Shaping a nanobody for a ComFB family protein

The chemical problem at this site was to cover greasy side chains while satisfying the charges beside them. The target, a late competence development ComFB family protein from Gammaproteobacteria, offered a largely helical surface where leucine, valine and phenylalanine lay among acids and lysines.

The target sequence: MFQIKNFYEQLVQDYLWKRMEGEREEPWEGFFEDVACLALNRLPCRYVRHTVDLGAHLGDQDFADMESKVAEAVDKAIEQVRTHPRHRD

The starting nanobody: QVQLVESGGGLVQAGGSLRLSCAASGFTFSRKDMYWYRQAPGKEREWVAAIDAEDGSTEYADSVKGRFTISRDNAKNTVYLQMNSLKPEDTAVYYCYVLYPSRYWGQGTQVTVSA

Co-folded model of the target and the binder:
């Protein structure tokens, strides 16, 4: 079994956590997961073996581009999940 | 709020050693990769070393491999840079850095290596 991860996973989680700071619990069970999934599906893939392999070499412009994409993807996902909540039966 | 406070800089002769520390607060330290960068006068800030939060793997710029060692102490929310065999070219302000979700930099600590 090999290990790889999408670099955007950490960025999405960090942004979402900070964006929703002050809320003690998610609005409903699975809200953060639903948002993260939608946001990641809107983002380009960036697979790495270790996050430091990419993070150490990000230039200012590359990071600014990634940061902007993450913010847009997460904010749109939040709005989508809030207006079309998913149900689990 | 995120805070990064570097310490341990100073003046040292070539061939000497220094250990830098960066005390972190305002985020879950144990879950975040930590980085050291440096900026020499008149030059762009450059990456020096990184330590992965997940498995502790380390990476170094070619110019410091074998001389510098990054480490972390999650109990103290602190990342370290052990600098050995220092050269005048290592003279710079050294910065601690974290990505959460924006980039955060410490104020830096000056390292001066005299010939």
């Amino acid at each position: 079994m090999f290990q790889i991860k999408n670099f955007y996973e950490q960025l999405v989680q960090d942004y979402l956590w900070k964006r929703m700071e002050g809320e003690r619990e998610e609005p409903w069970e699975g809200f953060f997961e639903d948002v993260a999934c939608l946001a990641l599906n809107r983002l380009p893939c960036r697979y790495v073996r270790h996050t430091v392999d990419l993070g150490a070499h990000l230039g200012d412009q590359d990071f600014a581009d990634m940061e902007s994409k993450v913010a847009e993807a997460v904010d749109k996902a939040i709005e989508q999940v809030r207006t079309h909540p998913r149900h689990r039966d | 709020q995120v805070q990064l406070v570097e310490s341990g800089g100073g003046l040292v002769q070539a061939g000497g050693s220094l250990r830098l520390s960066c005390a972190a607060s305002g985020f879950t330290f144990s879950r975040k990769d930590m980085y050291w960068y440096r900026q020499a006068p008149g030059k762009e800030r450059e990456w020096v070393a990184a330590i992965d939060a997940e498995d502790g793997s380390t990476e170094y710029a070619d110019s410091v491999k074998g001389r510098f060692t990054i480490s972390r102490d999650n109990a103290k929310n602190t990342v370290y840079l052990q600098m050995n065999s220092l050269k005048p070219e290592d003279t710079a302000v050294y910065y601690c850095y974290v990505l959460y979700p924006s980039r955060y930099w410490g104020q830096g600590t000056q390292v001066t290596v005299s010939a």

All structures and binding outcomes here were predicted by computer, and none was measured. Residues were numbered sequentially along each chain, without an antibody numbering scheme.

At the outset, the binder's first two loops, CDR1 and CDR2, joined framework residue Trp47 against the target stretch from His50 to His57. Its third loop, CDR3, lay against target Leu11 and Phe63 and their charged neighbours. At each step, a script made changes to the best binder so far, the incumbent, and these were carried forward only if the variant replaced it.

Step 1. Changing Tyr100 to Gly and Ser102 to Arg, both in CDR3, was predicted to diminish binding. The tyrosine had rested against target Asp14, and the serine had hydrogen-bonded to target Glu67. Arginine might seem a natural partner for that acid, but the variant could not be placed reliably, so its contacts were unknown.

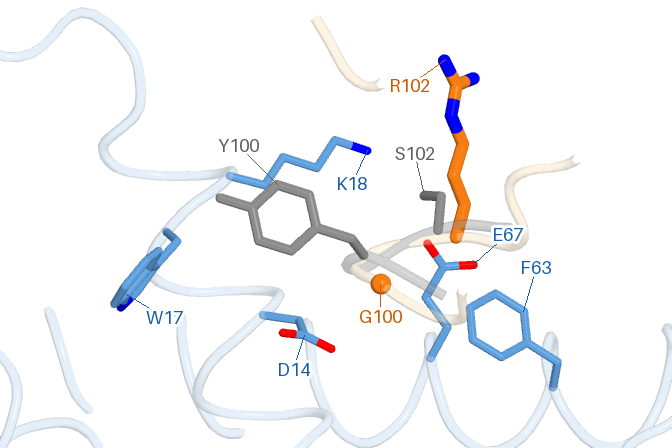
Tyr100 to Gly and Ser102 to Arg, with old side chains gray, new ones orange, and target residues, including Asp14 and Glu67, blue. Here and below, any dashes link polar atoms that lie close in one sampled model; a bond that most other predictions lack is treated as absent in the text.

Step 2. With Arg31 to Lys in CDR1 and Asp52 to Lys in CDR2, the design ranked lower. Arg31 had only grazed target Gln10 and Gln13, as Asp52 had target His50, Thr51 and Val52. No dependable arrangement emerged, and such faint contacts did not explain the loss, although the charge reversal was the more drastic change.

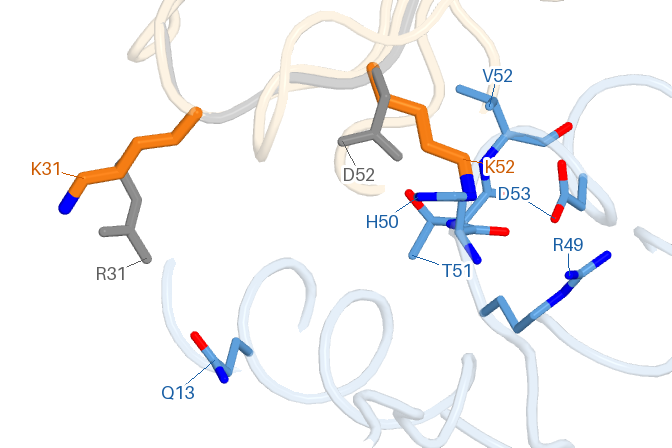
Asp52 to Lys and Arg31 to Lys, overlaid on the earlier pose, with target Gln13, His50, Thr51 and Val52.

Step 3. Tyr35 to Trp in CDR1 and Arg103 to Leu in CDR3 gave a predicted loss. Tyr35 had covered target Val52, Gly55 and Ala56, while Arg103 had lain along target Phe63 and formed a salt bridge with target Asp60. The new placement was uncertain, and either a crowded ring or the missing charge could have been responsible.

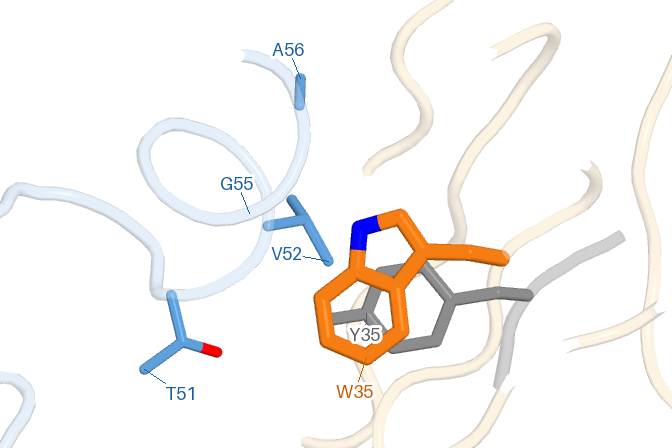
Tyr35 to Trp beside target Val52, Gly55 and Ala56.

Step 4. Tyr100 to Glu and Arg103 to Lys reduced predicted binding. The model settled on no convincing complex. Glutamate may have been repelled by target Asp14, where the ring had rested, and lysine, though still positive, may have lacked arginine's reach toward target Asp60.

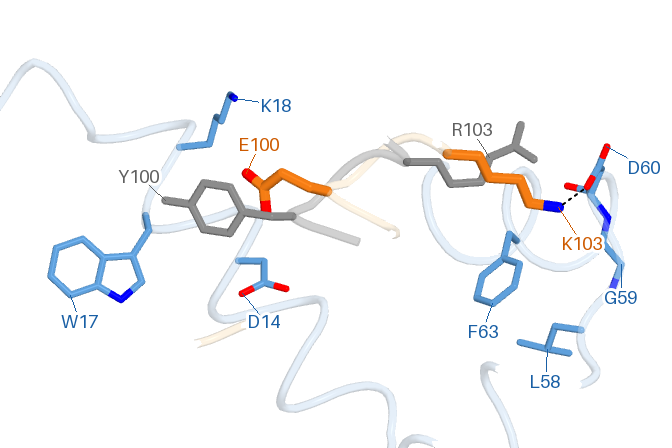
Arg103 to Lys and Tyr100 to Glu, with target Asp14, Asp60 and Phe63.

Step 5. Ile51 to Ser in CDR2 and Tyr100 to Gly left predicted binding essentially unchanged, and the incumbent stayed. Position 51 still brushed target Val52, while glycine kept only a trace of the contact with target Asp14. CDR3 also lost contacts with target Tyr15 and Glu67, perhaps offset by a new hydrogen bond from binder Asp52 to the backbone of target Thr51. The tyrosine thus looked dispensable here, casting some suspicion on Arg102 in step 1.

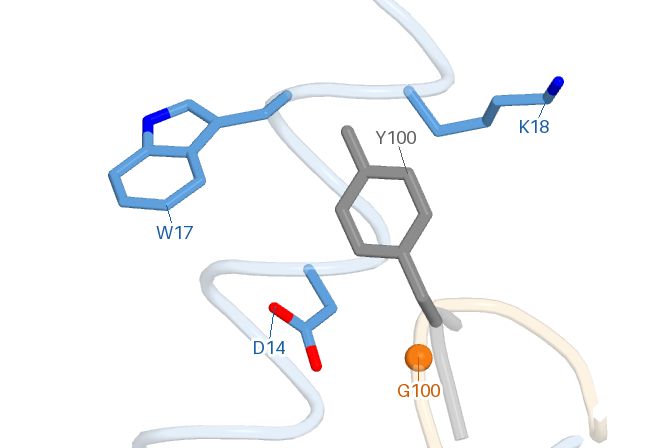
Tyr100 to Gly near target Asp14, Trp17 and Lys18.

Step 6. A variant carrying Tyr35 to Phe and Tyr100 to His was predicted to bind more weakly. One change removed the hydroxyl from the ring over target Val52, and the other put a smaller, polar ring where tyrosine had met target Asp14. Without a trustworthy structure, neither could be singled out.

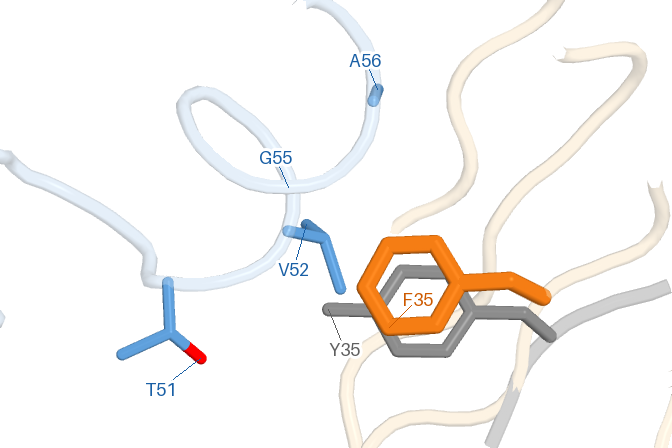
Tyr35 to Phe with target Thr51, Val52, Gly55 and Ala56.

Step 7. The pairing of Tyr100 to Trp with Arg103 to Pro ranked lower. Proline could not replace the salt bridge to target Asp60 and may have bent the loop. Whether tryptophan could fit beside target Asp14 remained open, since the binder's position was unresolved.

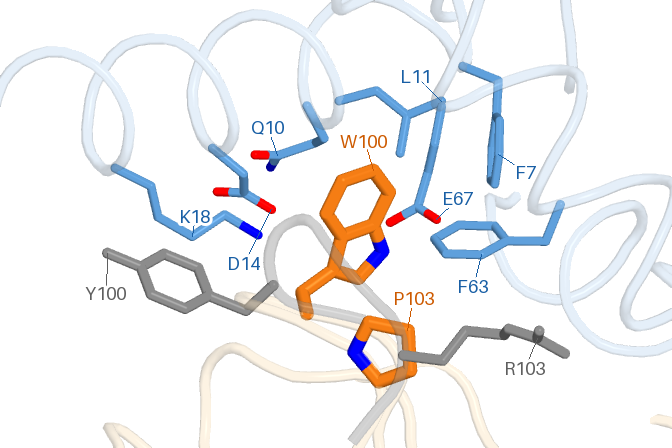
Tyr100 to Trp and Arg103 to Pro among target Leu11, Asp14, Lys18 and Phe63.

Step 8. Predicted binding was reduced by Asp55 to Thr in CDR2 together with Arg103 to His. Asp55 had hydrogen-bonded to target His50, and a short, mostly neutral histidine seemed a poor substitute for arginine opposite target Asp60. No reliable complex was available to test either idea.

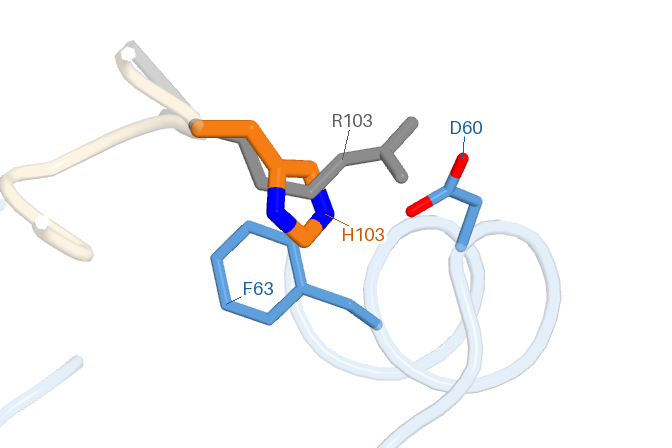
Arg103 to His beside target Asp60 and Phe63.

Step 9. Leu99 to Ile and Tyr100 to Phe, both in CDR3, produced a large predicted gain, and this variant became the incumbent. Leucine had touched target Leu11 and Phe63, whereas isoleucine kept only Phe63. The phenylalanine still met target Asp14 and now also lay against target Trp17 and Lys18. A less polar ring plausibly suited the indole and the lysine's hydrocarbon stem, while isoleucine, branched near the backbone, may have steadied the loop. This step alone could not divide the credit.

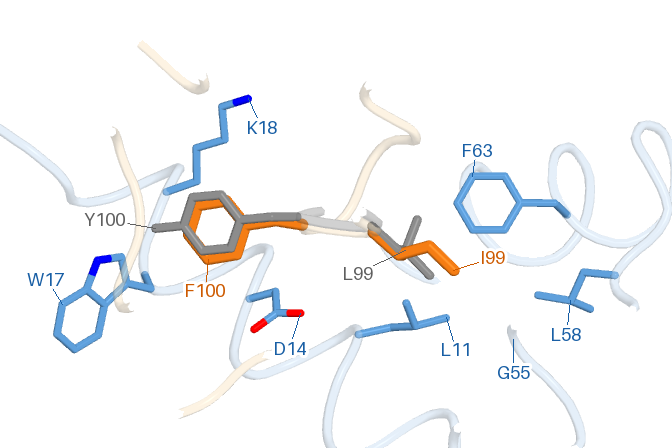
Leu99 to Ile and Tyr100 to Phe, with target Leu11, Asp14, Trp17, Lys18 and Phe63.

Step 10. Asp52 to Pro and Ile99 to Thr were predicted to diminish binding sharply. In the new incumbent, Asp52 sat against target Val52 and Ile99 against target Phe63. The variant had no well-defined placement. Threonine kept the branching but added a hydroxyl at a greasy contact, and proline may have distorted CDR2.

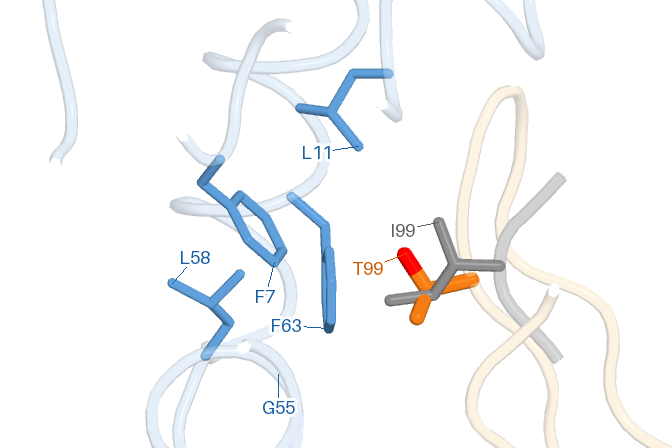
Ile99 to Thr near target Leu11, Leu58 and Phe63.

Step 11. With Thr28 to Val in CDR1 and Ile99 to Leu, the design ranked far lower. Its bound arrangement was uncertain. Because Thr28 had made no lasting contact, the return to leucine beside target Phe63 was the likelier cause, suggesting that shape mattered at position 99 as well as greasiness.

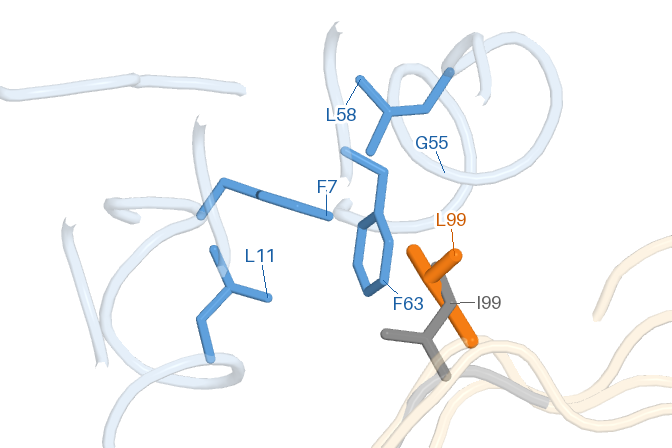
Ile99 to Leu with target Phe7, Leu11 and Phe63.

Step 12. Ser57 to Thr in CDR2 and Tyr104 to Lys in CDR3 brought a predicted loss. Threonine turned a glancing contact with target His50 into packing and a hydrogen bond. Lysine, however, gave up the tyrosine's hydrogen bond to target Lys18, which may have repelled it. Binder Phe100 also left that lysine for target Phe7 and Gln10, so the disturbance in CDR3 apparently outweighed the new CDR2 contact.

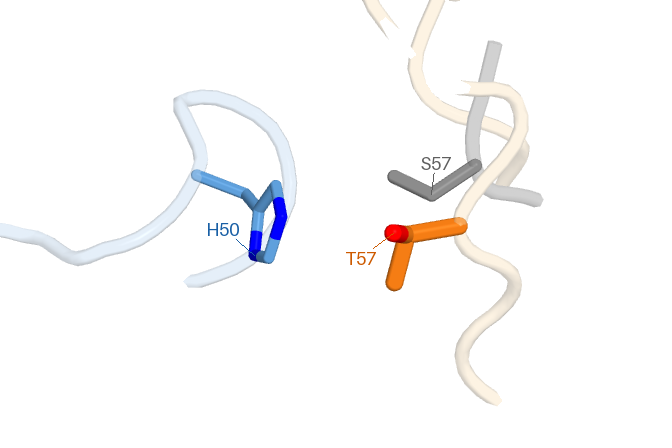
Ser57 to Thr beside target His50.

Step 13. After Ser102 to Gly and Tyr104 to Arg, the nanobody was predicted to bind more weakly. The serine's hydrogen bond to target Glu67 gave way to a backbone bond to target Asp14, and arginine found no stable partner where tyrosine had engaged target Lys18. The binder shifted, losing the salt bridge from its Lys32 to target Asp14. Again, positive charge at position 104 looked unwelcome, though it was not tested alone.

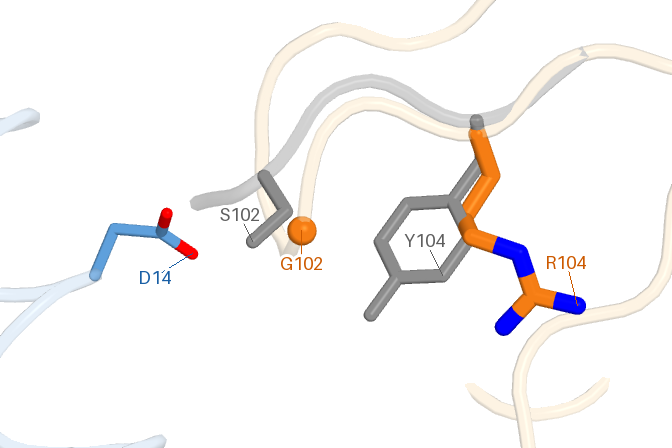
Ser102 to Gly and Tyr104 to Arg, with target Asp14 and the old binder overlaid on the new pose.

Step 14. Combining Lys32 to Arg in CDR1 with Ser102 to Gly greatly reduced predicted binding. The changes disturbed polar links to target Asp14 and Glu67, and no credible complex resulted. Glycine had accompanied a milder loss in step 13, hinting that the bulkier arginine contributed despite keeping the charge.

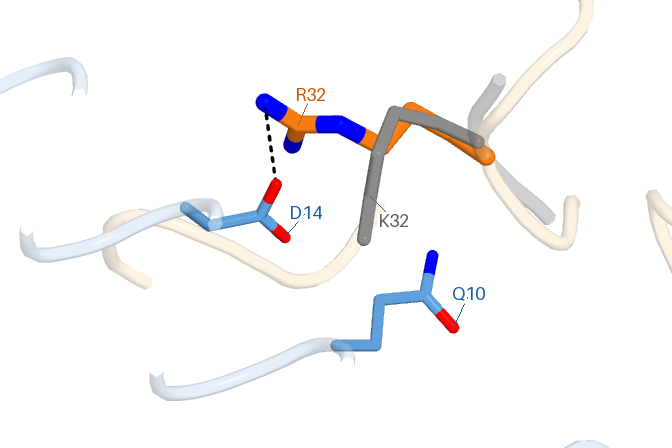
Lys32 to Arg near target Gln10 and Asp14.

Step 15. Glu59 to Val in CDR2 and Ile99 to Leu gave a large predicted loss. Valine removed a negative charge near target Asp53, which in principle should have helped. Leucine still touched target Phe63, but binder Phe100 and Pro101 both lost their packing against target Lys18. Taken with step 11, this suggested that isoleucine helped hold its neighbours in place.

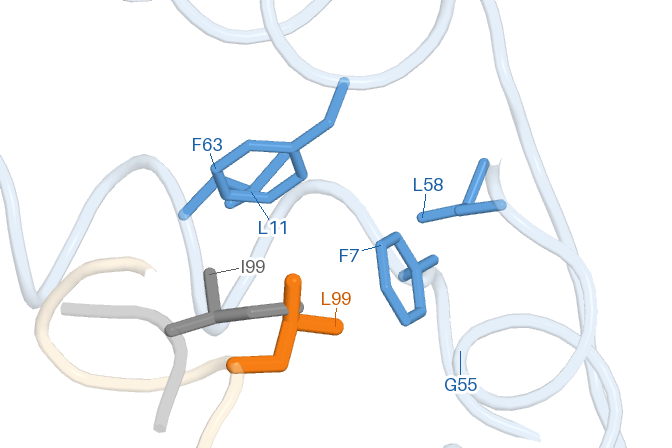
Ile99 to Leu among target Leu11, Gly55, Leu58 and Phe63.

Step 16. Lys32 to His and, in CDR3, Pro101 to Ala were predicted to boost binding, and both passed into the incumbent. Histidine exchanged the salt bridge with target Asp14 for hydrogen bonds and packing with both target Gln10 and Asp14. Alanine lost proline's contact with target Lys18 but stayed against target Asp14 and Tyr15, and its backbone now hydrogen-bonded to that aspartate. Proline has no amide hydrogen to donate, which probably explained the new bond, though either change could have driven the gain.

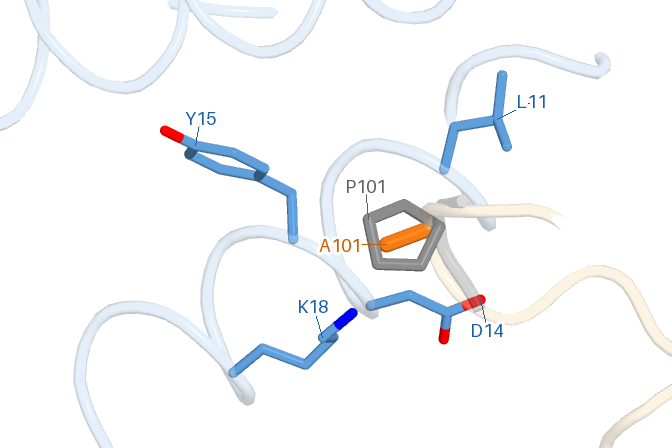
Pro101 to Ala beside target Asp14, Tyr15 and Lys18.

Step 17. With Thr28 to Pro and Arg31 to Glu, the design ranked about level with the incumbent, which was retained. Proline reached target Trp17, where threonine had made no steady contact, and position 31 merely skimmed target Gln10 with either charge. These peripheral changes either mattered little or cancelled out.

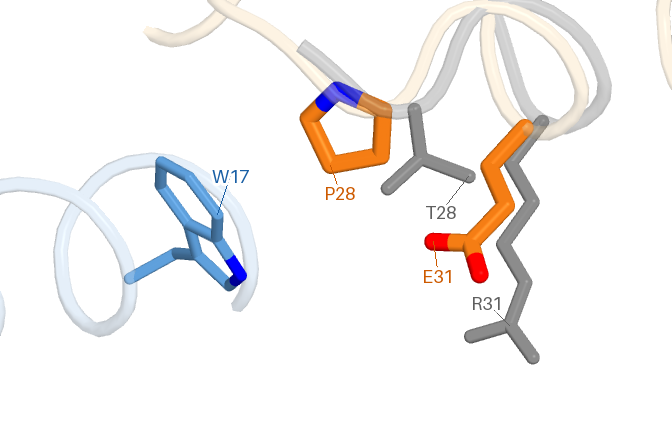
Arg31 to Glu and Thr28 to Pro, with target Trp17.

Step 18. Asp33 to Asn in CDR1 and Ala101 to Leu were predicted to diminish binding greatly. Asparagine kept the hydrogen bond to target Thr51 but lost the one to the backbone of target Val52. Leucine touched target Lys18 but gave up target Tyr15 and the backbone bond to target Asp14. Binder Phe100 also came away from target Trp17 and Lys18, possibly crowded out by its larger neighbour.

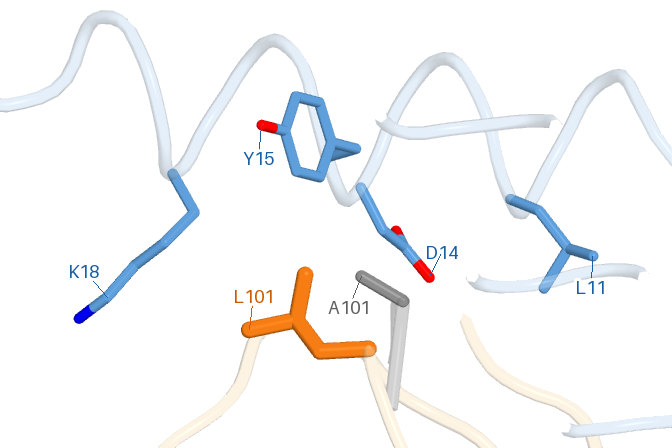
Ala101 to Leu near target Leu11, Asp14, Tyr15 and Lys18.

Step 19. The variant with Arg103 to Ile and Tyr104 to Asp ranked far lower. It removed the side chains that had bonded to target Asp60 and Lys18, and it could not be positioned with confidence. Aspartate might have paired with the lysine, but nothing showed that it did.

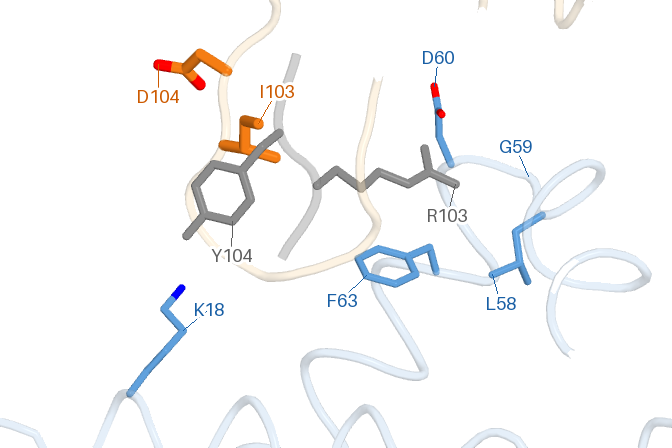
Arg103 to Ile and Tyr104 to Asp, overlaid on the earlier pose, with target Lys18, Asp60 and Phe63.

The best design overall came from step 16 and carried Lys32 to His, Leu99 to Ile, Tyr100 to Phe and Pro101 to Ala. It was predicted to bind far more tightly than the start, although confidence in its modelled interface was only moderate.

Its sequence: QVQLVESGGGLVQAGGSLRLSCAASGFTFSRHDMYWYRQAPGKEREWVAAIDAEDGSTEYADSVKGRFTISRDNAKNTVYLQMNSLKPEDTAVYYCYVIFASRYWGQGTQVTVSA

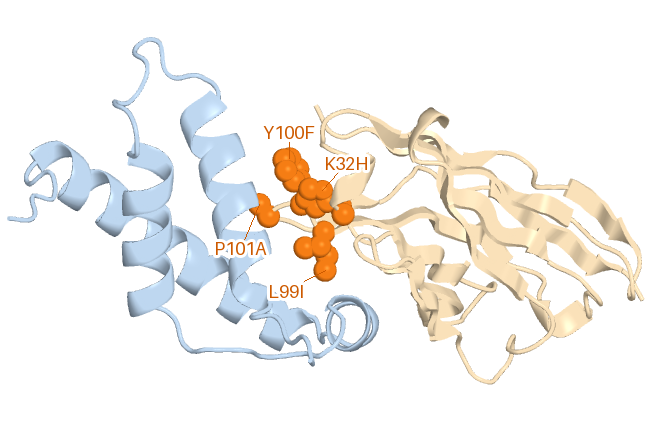
The whole final complex, with the target pale blue, the binder pale orange, and side chains that differ from the start as orange spheres.

What, then, did this target want? In the binder's CDR3, the predictions favored isoleucine at 99 against target Phe63, phenylalanine at 100 against target Trp17 and Lys18, and a small residue at 101 with its backbone free to bond to target Asp14. Histidine at binder position 32 engaged that same acid and target Gln10. Around these, they favored keeping binder Ser102, Arg103 and Tyr104 as polar partners for target Glu67, Asp60 and Lys18, respectively. Every variant that replaced Arg103 ranked lower, even the one with lysine.

On the target stretch from His50 to His57, the favored design kept the binder's aromatic Tyr35 and Trp47 for packing, though Trp47 was never varied, and its Asp33, Asp52 and Asp55 for hydrogen bonds.

Because changes always came in pairs, each single-position preference remained an inference. Within that limit, the predictions argued against leucine or threonine at binder position 99, bulk at 101, positive charge at 104, and any assumption that a chemically similar side chain would be a safe substitute.